Shaping a nanobody to the charged and greasy surface of a bacterial cytotoxin

This site on a cytotoxin from Thermodesulfobacteriota posed a problem of mixed chemistry. A strand offered backbone hydrogen bonds, while the neighbouring helices set hydrophobic side chains among acidic and basic ones. A binder had to cover the greasy surface without leaving polar groups cut off from water and short of partners.

The target sequence was: MKHRFTRRFEKAYARLPEDVKGLFDKKLNQFLQNPWYPSFRTKRIRSTGNVWEARLTKKYRFTFEINQDVIIFRNIGSHDIIDGEKD

The starting nanobody was: QVQLQESGGGLVQAGGSLRLSCAASGNTFSIYVMGWYRQAPGKERELVASIYRAGIKFYADSVKGRFTISRDNAKNTVYLQMNSLKPEDTAVYYCAAALDSGDYSYGLYPSEVDYWGQGTQVTVSS

Backbone model:
Amino acid sequence: MKHRFTRRFEKAYARLPEDVKGLFDKKLNQFLQNPWYPSFRTKRIRSTGNVWEARLTKKYRFTFEINQDVIIFRNIGSHDIIDGEKD
Amino acid sequence: QVQLQESGGGLVQAGGSLRLSCAASGNTFSIYVMGWYRQAPGKERELVASIYRAGIKFYADSVKGRFTISRDNAKNTVYLQMNSLKPEDTAVYYCAAALDSGDYSYGLYPSEVDYWGQGTQVTVSS
């Protein structure tokens, strides 16, 4: 799939611990090939309509939406970012 | 506009290493993603690795663990460290760059590349 990073995602990524940045980078191609691969635990965020969350680690998640075969990465961080998508 | 200049290609034995460099010159303040494509004879040009200005990195599965992309934003220069080279890595390597519209950093897809370098040959002998 094609992908885009929002400015919000880029700013959030820049604040991550280096090991978490490295893990996201390591998983990126796998995620783009199959966002539904079981270890990502991808699920839609209720009440958002079109925003999804995926798991990177026990603590870290990222959010995205899919438009016409394009994945748009929205935010990355602790699971608290899910509440930000609701608003 | 922007000009991309690759360097560091050459002939190397299998198992060896090379480091490619790509310097962007001209008006470069808006470059958001840079990367490397490669094209072997008779094959389509394929994305090898890319790096966003925020440091997010992408690697093709065929090079993951062996190649490392890095970026010096002060110089608008991108590097590709290629370790454990194999004969199948033999190709012309092209530097590529994309500007963005301000709202998104684009993936380095061929239709979204704004600037291509001239290419540098990497040949890996068995």

Every structure and every effect on binding described here was predicted by computation, and none was measured. Residues were numbered sequentially along each chain, without an antibody numbering scheme.

At the outset, the binder's CDR2 loop lay mainly against the helices, with its Ile56 among target Phe5, Phe9, Tyr13 and Phe24, while CDR3 ran along the target's first strand. Each mutant was made from the best design up to that point, called the working design, and compared with it.

The first mutant had tyrosine in place of Gly55 in CDR2, and in silico its affinity declined steeply relative to the starting design. The glycine backbone had hydrogen-bonded to target Tyr13, but the mutant could not be placed reliably on the target. A bulky ring may have found no room there.

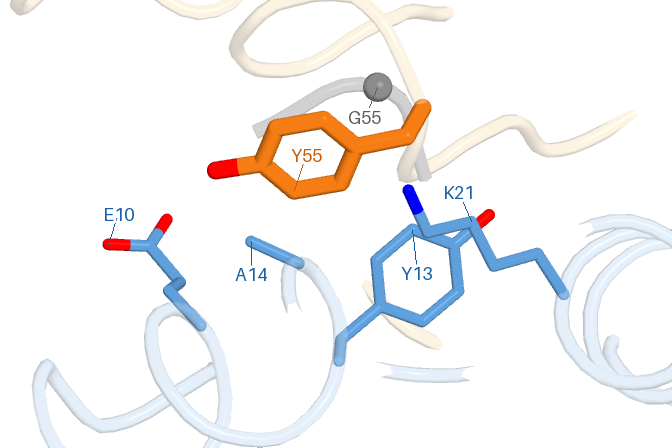
Tyrosine in place of Gly55, laid onto the earlier pose near target Glu10, Tyr13, Ala14 and Lys21, with the old residue gray, the new one orange and the target's residues blue. Dashes in these pictures mark polar contacts in a single prediction; the discussion ignores those that don't recur across predictions.

Judged against the starting design, asparagine in place of Tyr32 in CDR1 conferred improved predicted binding. The tyrosine had rested against target Arg7, whereas the smaller, polar asparagine only grazed Glu10, which hardly explained the gain. The modelled interface also rearranged, with binder Tyr106 taking over from Phe58 on target Leu28, Asn29 and Leu32. This mutant became the working design.

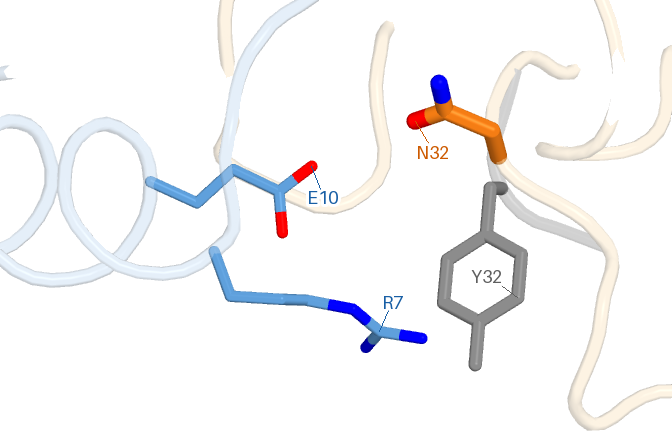
Asparagine in place of Tyr32, with target Arg7 and Glu10.

The form with tyrosine in place of Arg53 in CDR2 was predicted to perform worse against the target than the working design. Arginine had made a salt bridge to target Glu10, despite lying near the like charge of Arg7. Tyrosine found no lasting contact, suggesting that the bridge was worth more than relief from the repulsion.

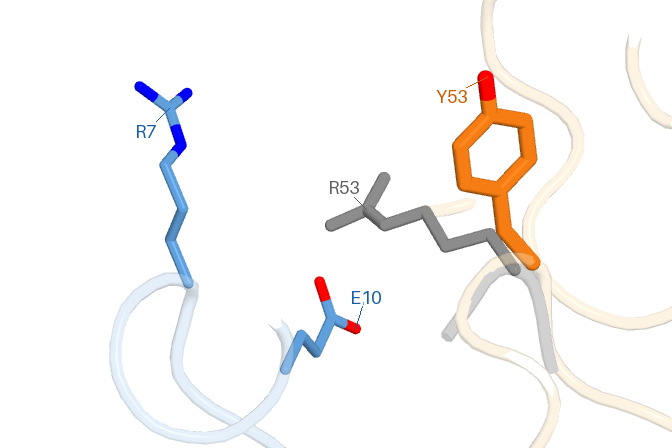
Tyrosine in place of Arg53, with target Arg7 and Glu10.

A CDR3 mutant with leucine in place of Asp100, glycine in place of Ser105 and phenylalanine in place of Tyr106 behaved in the model as a compromised binder. Leucine gave up the salt bridge to target Arg7 and gained no steady partner. Glycine, like the serine, only brushed the target strand, and the ring at 106 moved from the Leu28 patch to target Arg4. The lost bridge was a plausible cost, but no single mutation could be blamed.

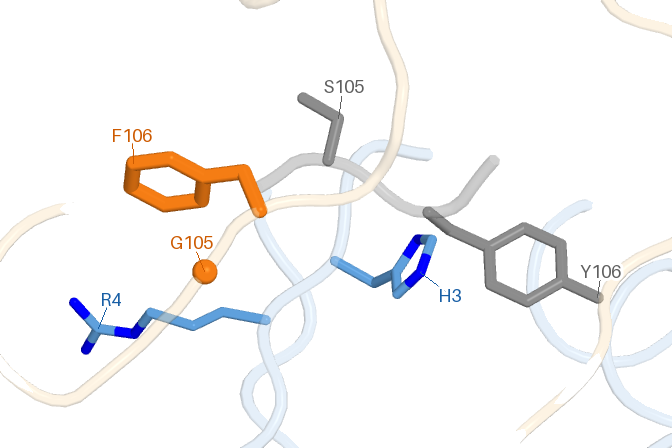
Phenylalanine in place of Tyr106 and glycine in place of Ser105 near target His3 and Arg4, with the old binder laid onto the new pose.

In this binder, glutamate in place of Tyr52, asparagine in place of Asp100 and arginine in place of Gly102 together reduced predicted binding severely. In CDR2, Tyr52 had hydrogen-bonded to target His3 and leaned on Phe5. In CDR3, Asp100 had paired with target Arg7, while Gly102 had no regular partner. No dependable pose emerged, so the lost ring and the added positive charge near a basic stretch of target both remained possible causes.

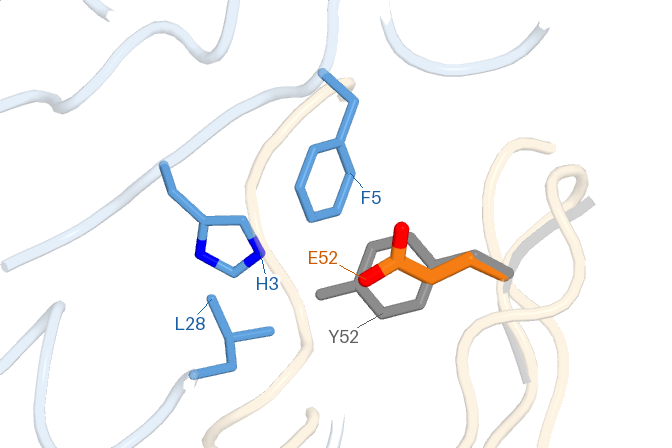
Glutamate in place of Tyr52, laid onto the earlier pose near target His3, Phe5 and Leu28.

The mutant with tryptophan in place of Tyr104 in CDR3 was computed to engage the target less strongly than the working design did. The tyrosine's backbone had hydrogen-bonded to target His3, whereas tryptophan lay against Arg4, Thr6 and Ile72. The new side-chain packing apparently did not repay the loss of backbone pairing.

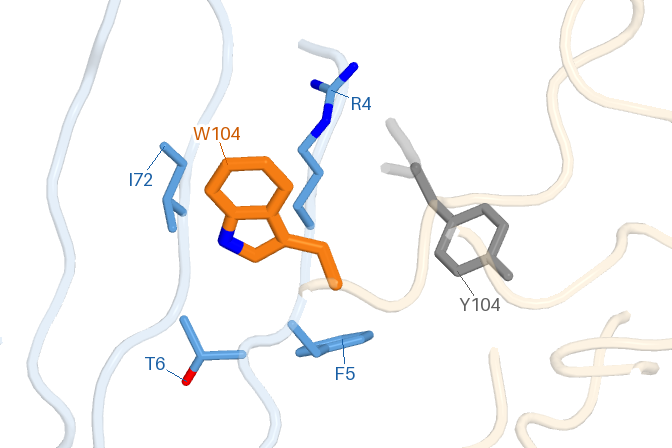
Tryptophan in place of Tyr104 near target Arg4, Phe5, Thr6 and Ile72, with the old binder laid onto the new pose.

With asparagine in place of Gly55, affinity in silico fell far below that of the working design. The glycine had by now only skimmed target Tyr13 and Asp25, yet the mutant had no trustworthy pose. Glycine can adopt backbone angles that strain other residues, so its value may have lain in the shape and close fit of the loop.

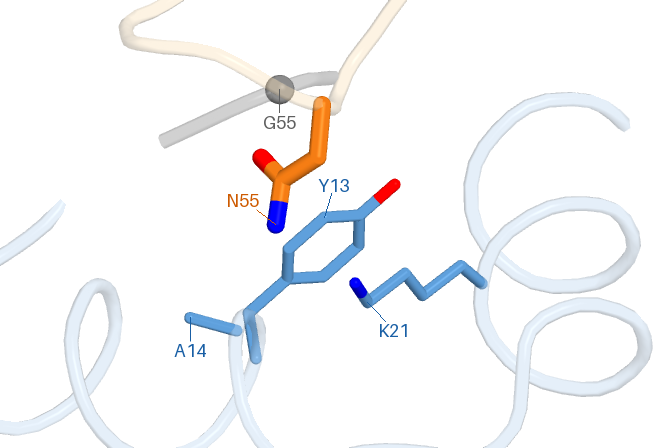
Asparagine in place of Gly55, laid onto the earlier pose near target Tyr13, Ala14 and Lys21.

Judged against the working design, leucine in place of Phe58 in CDR2 conferred better predicted binding. The phenylalanine had held no steady contact in the rearranged interface, but leucine settled onto target Leu28, Asn29 and Leu32, and binder Tyr106 was back on target Arg4. A branched aliphatic side chain probably fitted this leucine-rich helix face better than a flat ring. The mutation was kept.

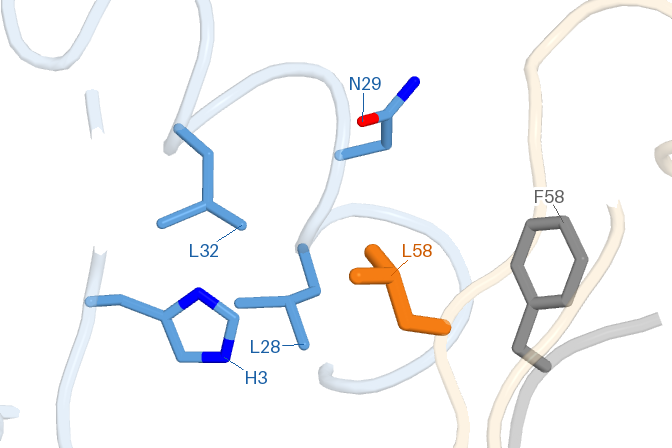
Leucine in place of Phe58, with target His3, Leu28, Asn29 and Leu32.

The form with valine in place of Ala54 in CDR2, plus tryptophan in place of Tyr106 and threonine in place of Glu112 in CDR3, performed better in the prediction than the working design. Valine lay against target Glu10, as alanine had. Tryptophan kept the contact with target Arg4 and reached Lys2 and Val70 too, as suits a broad ring that can cover both long basic side chains and hydrophobic ones. Threonine gave up a salt bridge to target Arg4, and binder Ile56 lost touch with target Phe24. All three mutations were carried forward, their separate contributions unresolved.

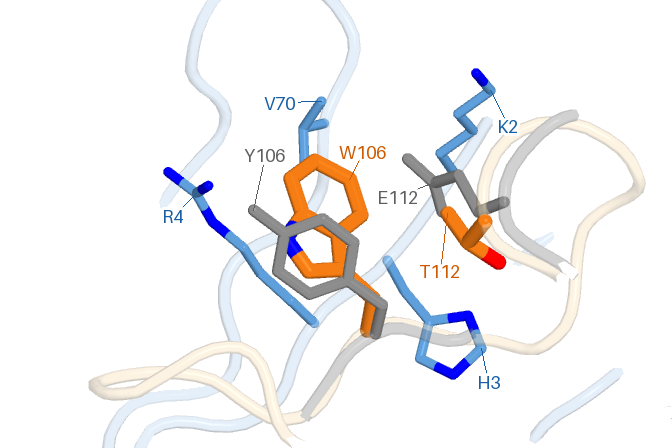
Tryptophan in place of Tyr106 and threonine in place of Glu112, with target Lys2, His3, Arg4 and Val70.

In this binder, proline in place of Gly55 greatly reduced modelled binding. Proline made the same glancing contacts with target Tyr13 and Asp25. Binder Ile56 regained target Phe24, while the backbone of binder Tyr104 lost a hydrogen bond to target Arg7. These small shifts did not explain so large a loss. Taken with tyrosine and asparagine, proline suggested that the loop needed glycine's small size or backbone freedom.

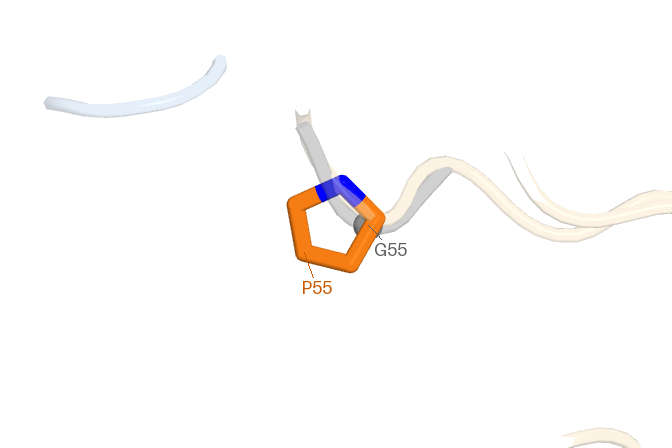
Proline in place of Gly55, with no target residue near enough to be drawn.

The mutant with arginine in place of Lys57 in CDR2 behaved computationally as a binder about equivalent to the working design. The backbone hydrogen bond to target Asp25 survived, though packing against that residue did not, and binder Ile56 traded target Phe9 for Phe24. A bond made through the backbone could presumably accept either basic side chain. Lysine stayed.

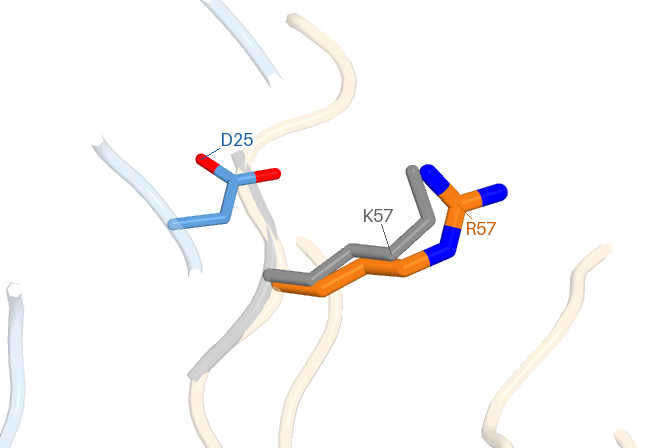
Arginine in place of Lys57, with target Asp25.

With asparagine in place of Gly107 in CDR3, the binder was predicted to engage the target far less strongly than the working design did. Asparagine preserved the backbone pairing with target His3 and added packing against it. However, binder Tyr109 stopped packing against that histidine, binder Ser111 lost its hydrogen bond to target Lys2, and binder Lys57 lost its packing against target Asp25. The new side chain seemed to make its contact at the expense of others.

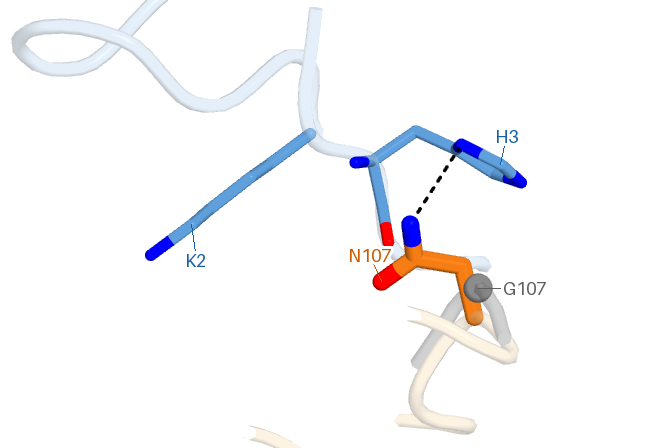
Asparagine in place of Gly107, with target Lys2 and His3.

With tryptophan in place of Tyr52, affinity in silico improved over the working design. Tyrosine's hydrogen bond to target His3 gave way to packing against both His3 and Phe5, so the larger ring probably covered this aromatic pair better. Elsewhere, binder Asn32 gained a hydrogen bond to target Glu10. Binder Asp103 paired backbone to backbone with target Arg7, which lost its hydrogen bonds to binder Tyr104 and Ser105. The tryptophan joined the working design.

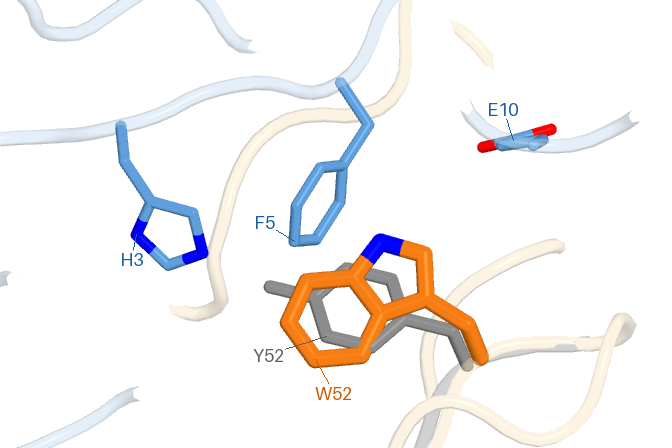
Tryptophan in place of Tyr52, with target His3, Phe5 and Glu10.

Judged against that design, aspartate in place of Val54 conferred greatly diminished predicted binding. Valine had sat against target Glu10, and the mutant yielded no reliable pose. Repulsion between neighbouring carboxylates was a likely reason.

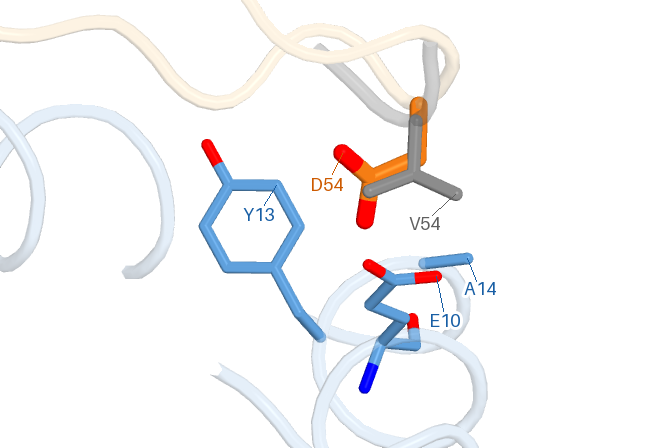
Aspartate in place of Val54, laid onto the earlier pose near target Glu10, Tyr13 and Ala14.

The form with isoleucine in place of Val54 performed worse in the model than the working design. Isoleucine leaned on target Tyr13 instead of Glu10, and binder Trp106 lost contact with target Lys2. Since the side chain remained hydrophobic and grew by just one carbon, size appeared to matter here as well as charge.

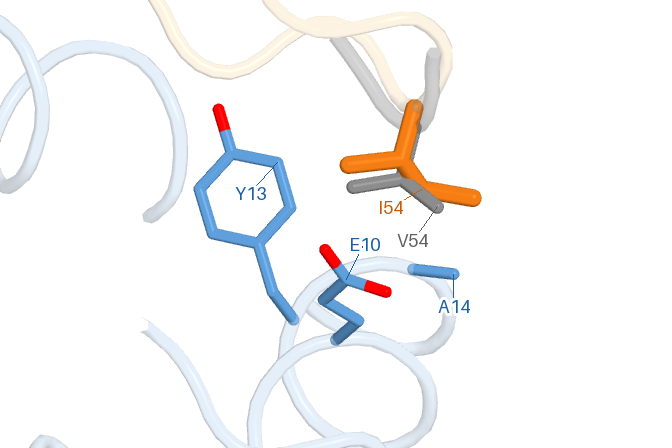
Isoleucine in place of Val54, with target Glu10, Tyr13 and Ala14.

The mutant with glutamine in place of Trp52 behaved as a weaker binder in the prediction. Glutamine still touched target Phe5 but no longer covered His3, and the hydrogen bonds that binder Asn32 and Asp103 had gained disappeared. New helix contacts from binder Ile56, Tyr59 and Lys64 did not compensate, supporting the inference that position 52 needed a broad aromatic face.

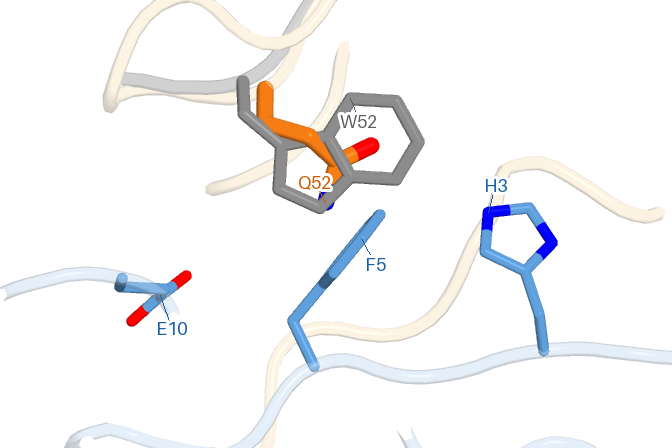
Glutamine in place of Trp52, with target His3, Phe5 and Glu10.

In this binder, histidine in place of Trp106 reduced computed binding. Where tryptophan had spanned target Lys2, Arg4 and Val70, the smaller, more polar ring only brushed His3 and Arg4. Binder Tyr109 also lost its hydrogen bond to the backbone of target Met1 and its packing against His3. This suggested that tryptophan's reach mattered, without proving that it alone had driven the earlier triple mutant's gain.

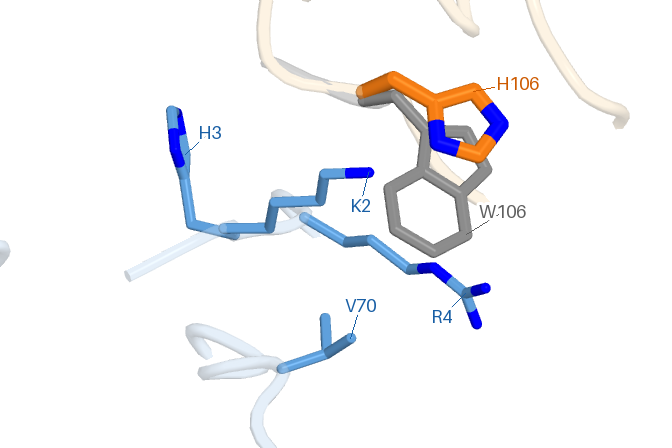
Histidine in place of Trp106, with target Lys2, His3, Arg4 and Val70.

The mutant with histidine in place of Ser105 was predicted to engage the target much less strongly than the working design did. Histidine retained serine's backbone pairing with target Phe5 and its hydrogen bond to Glu10, and also pressed against that glutamate, while binder Asn32 lost its own bond to it. Crowding was possible, but the contacts did not account for the size of the decline.

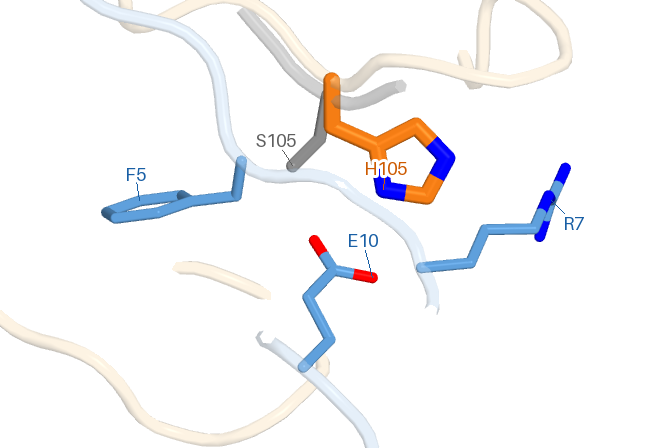
Histidine in place of Ser105, with target Phe5, Arg7 and Glu10.

The best design overall therefore carried Asn32, Trp52, Val54, Leu58, Trp106 and Thr112. It was predicted to bind far better than the starting nanobody, and its interface was modelled with confidence.

Its sequence was: QVQLQESGGGLVQAGGSLRLSCAASGNTFSINVMGWYRQAPGKERELVASIWRVGIKLYADSVKGRFTISRDNAKNTVYLQMNSLKPEDTAVYYCAAALDSGDYSWGLYPSTVDYWGQGTQVTVSS

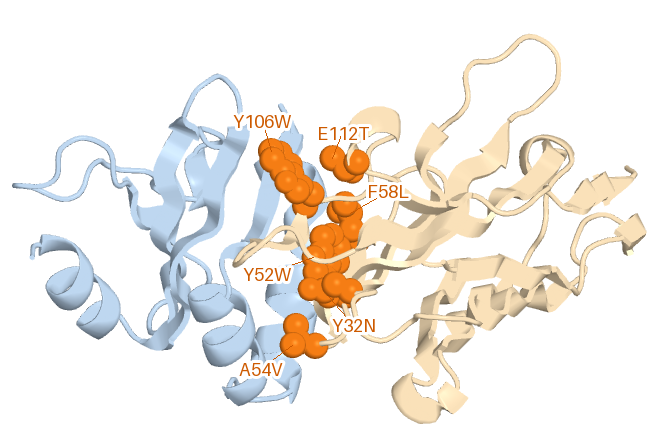
The whole final complex, with the target pale blue, the binder pale orange and the side chains that differ from the start as orange spheres.

Against this target, the predictions favored hydrophobic side chains sized to each patch. On the binder, that meant tryptophan at 52 over target His3 and Phe5, tryptophan at 106 across target Lys2, Arg4 and Val70, leucine at 58 against target Leu28 and Leu32, and a compact valine at 54 beside target Glu10. Binder Ile56 and Tyr109 also carried the interface, though neither was varied. Among the binder's polar residues, the predictions preferred asparagine to tyrosine at 32, arginine to tyrosine at 53 and a small serine at 105, within a CDR3 whose backbone paired with target His3, Phe5 and Arg7. They accepted lysine or arginine at 57. Binder Asp100 kept its salt bridge to target Arg7, but its worth was never tested alone.

The predictions argued against replacing the binder's glycines at 55 and 107, putting an acid or a larger side chain at 54, shrinking either tryptophan to a polar residue, or adding bulk at 104 and 105. They favored large rings only where the target offered a broad surface, and small residues where the loops turned or the two backbones met.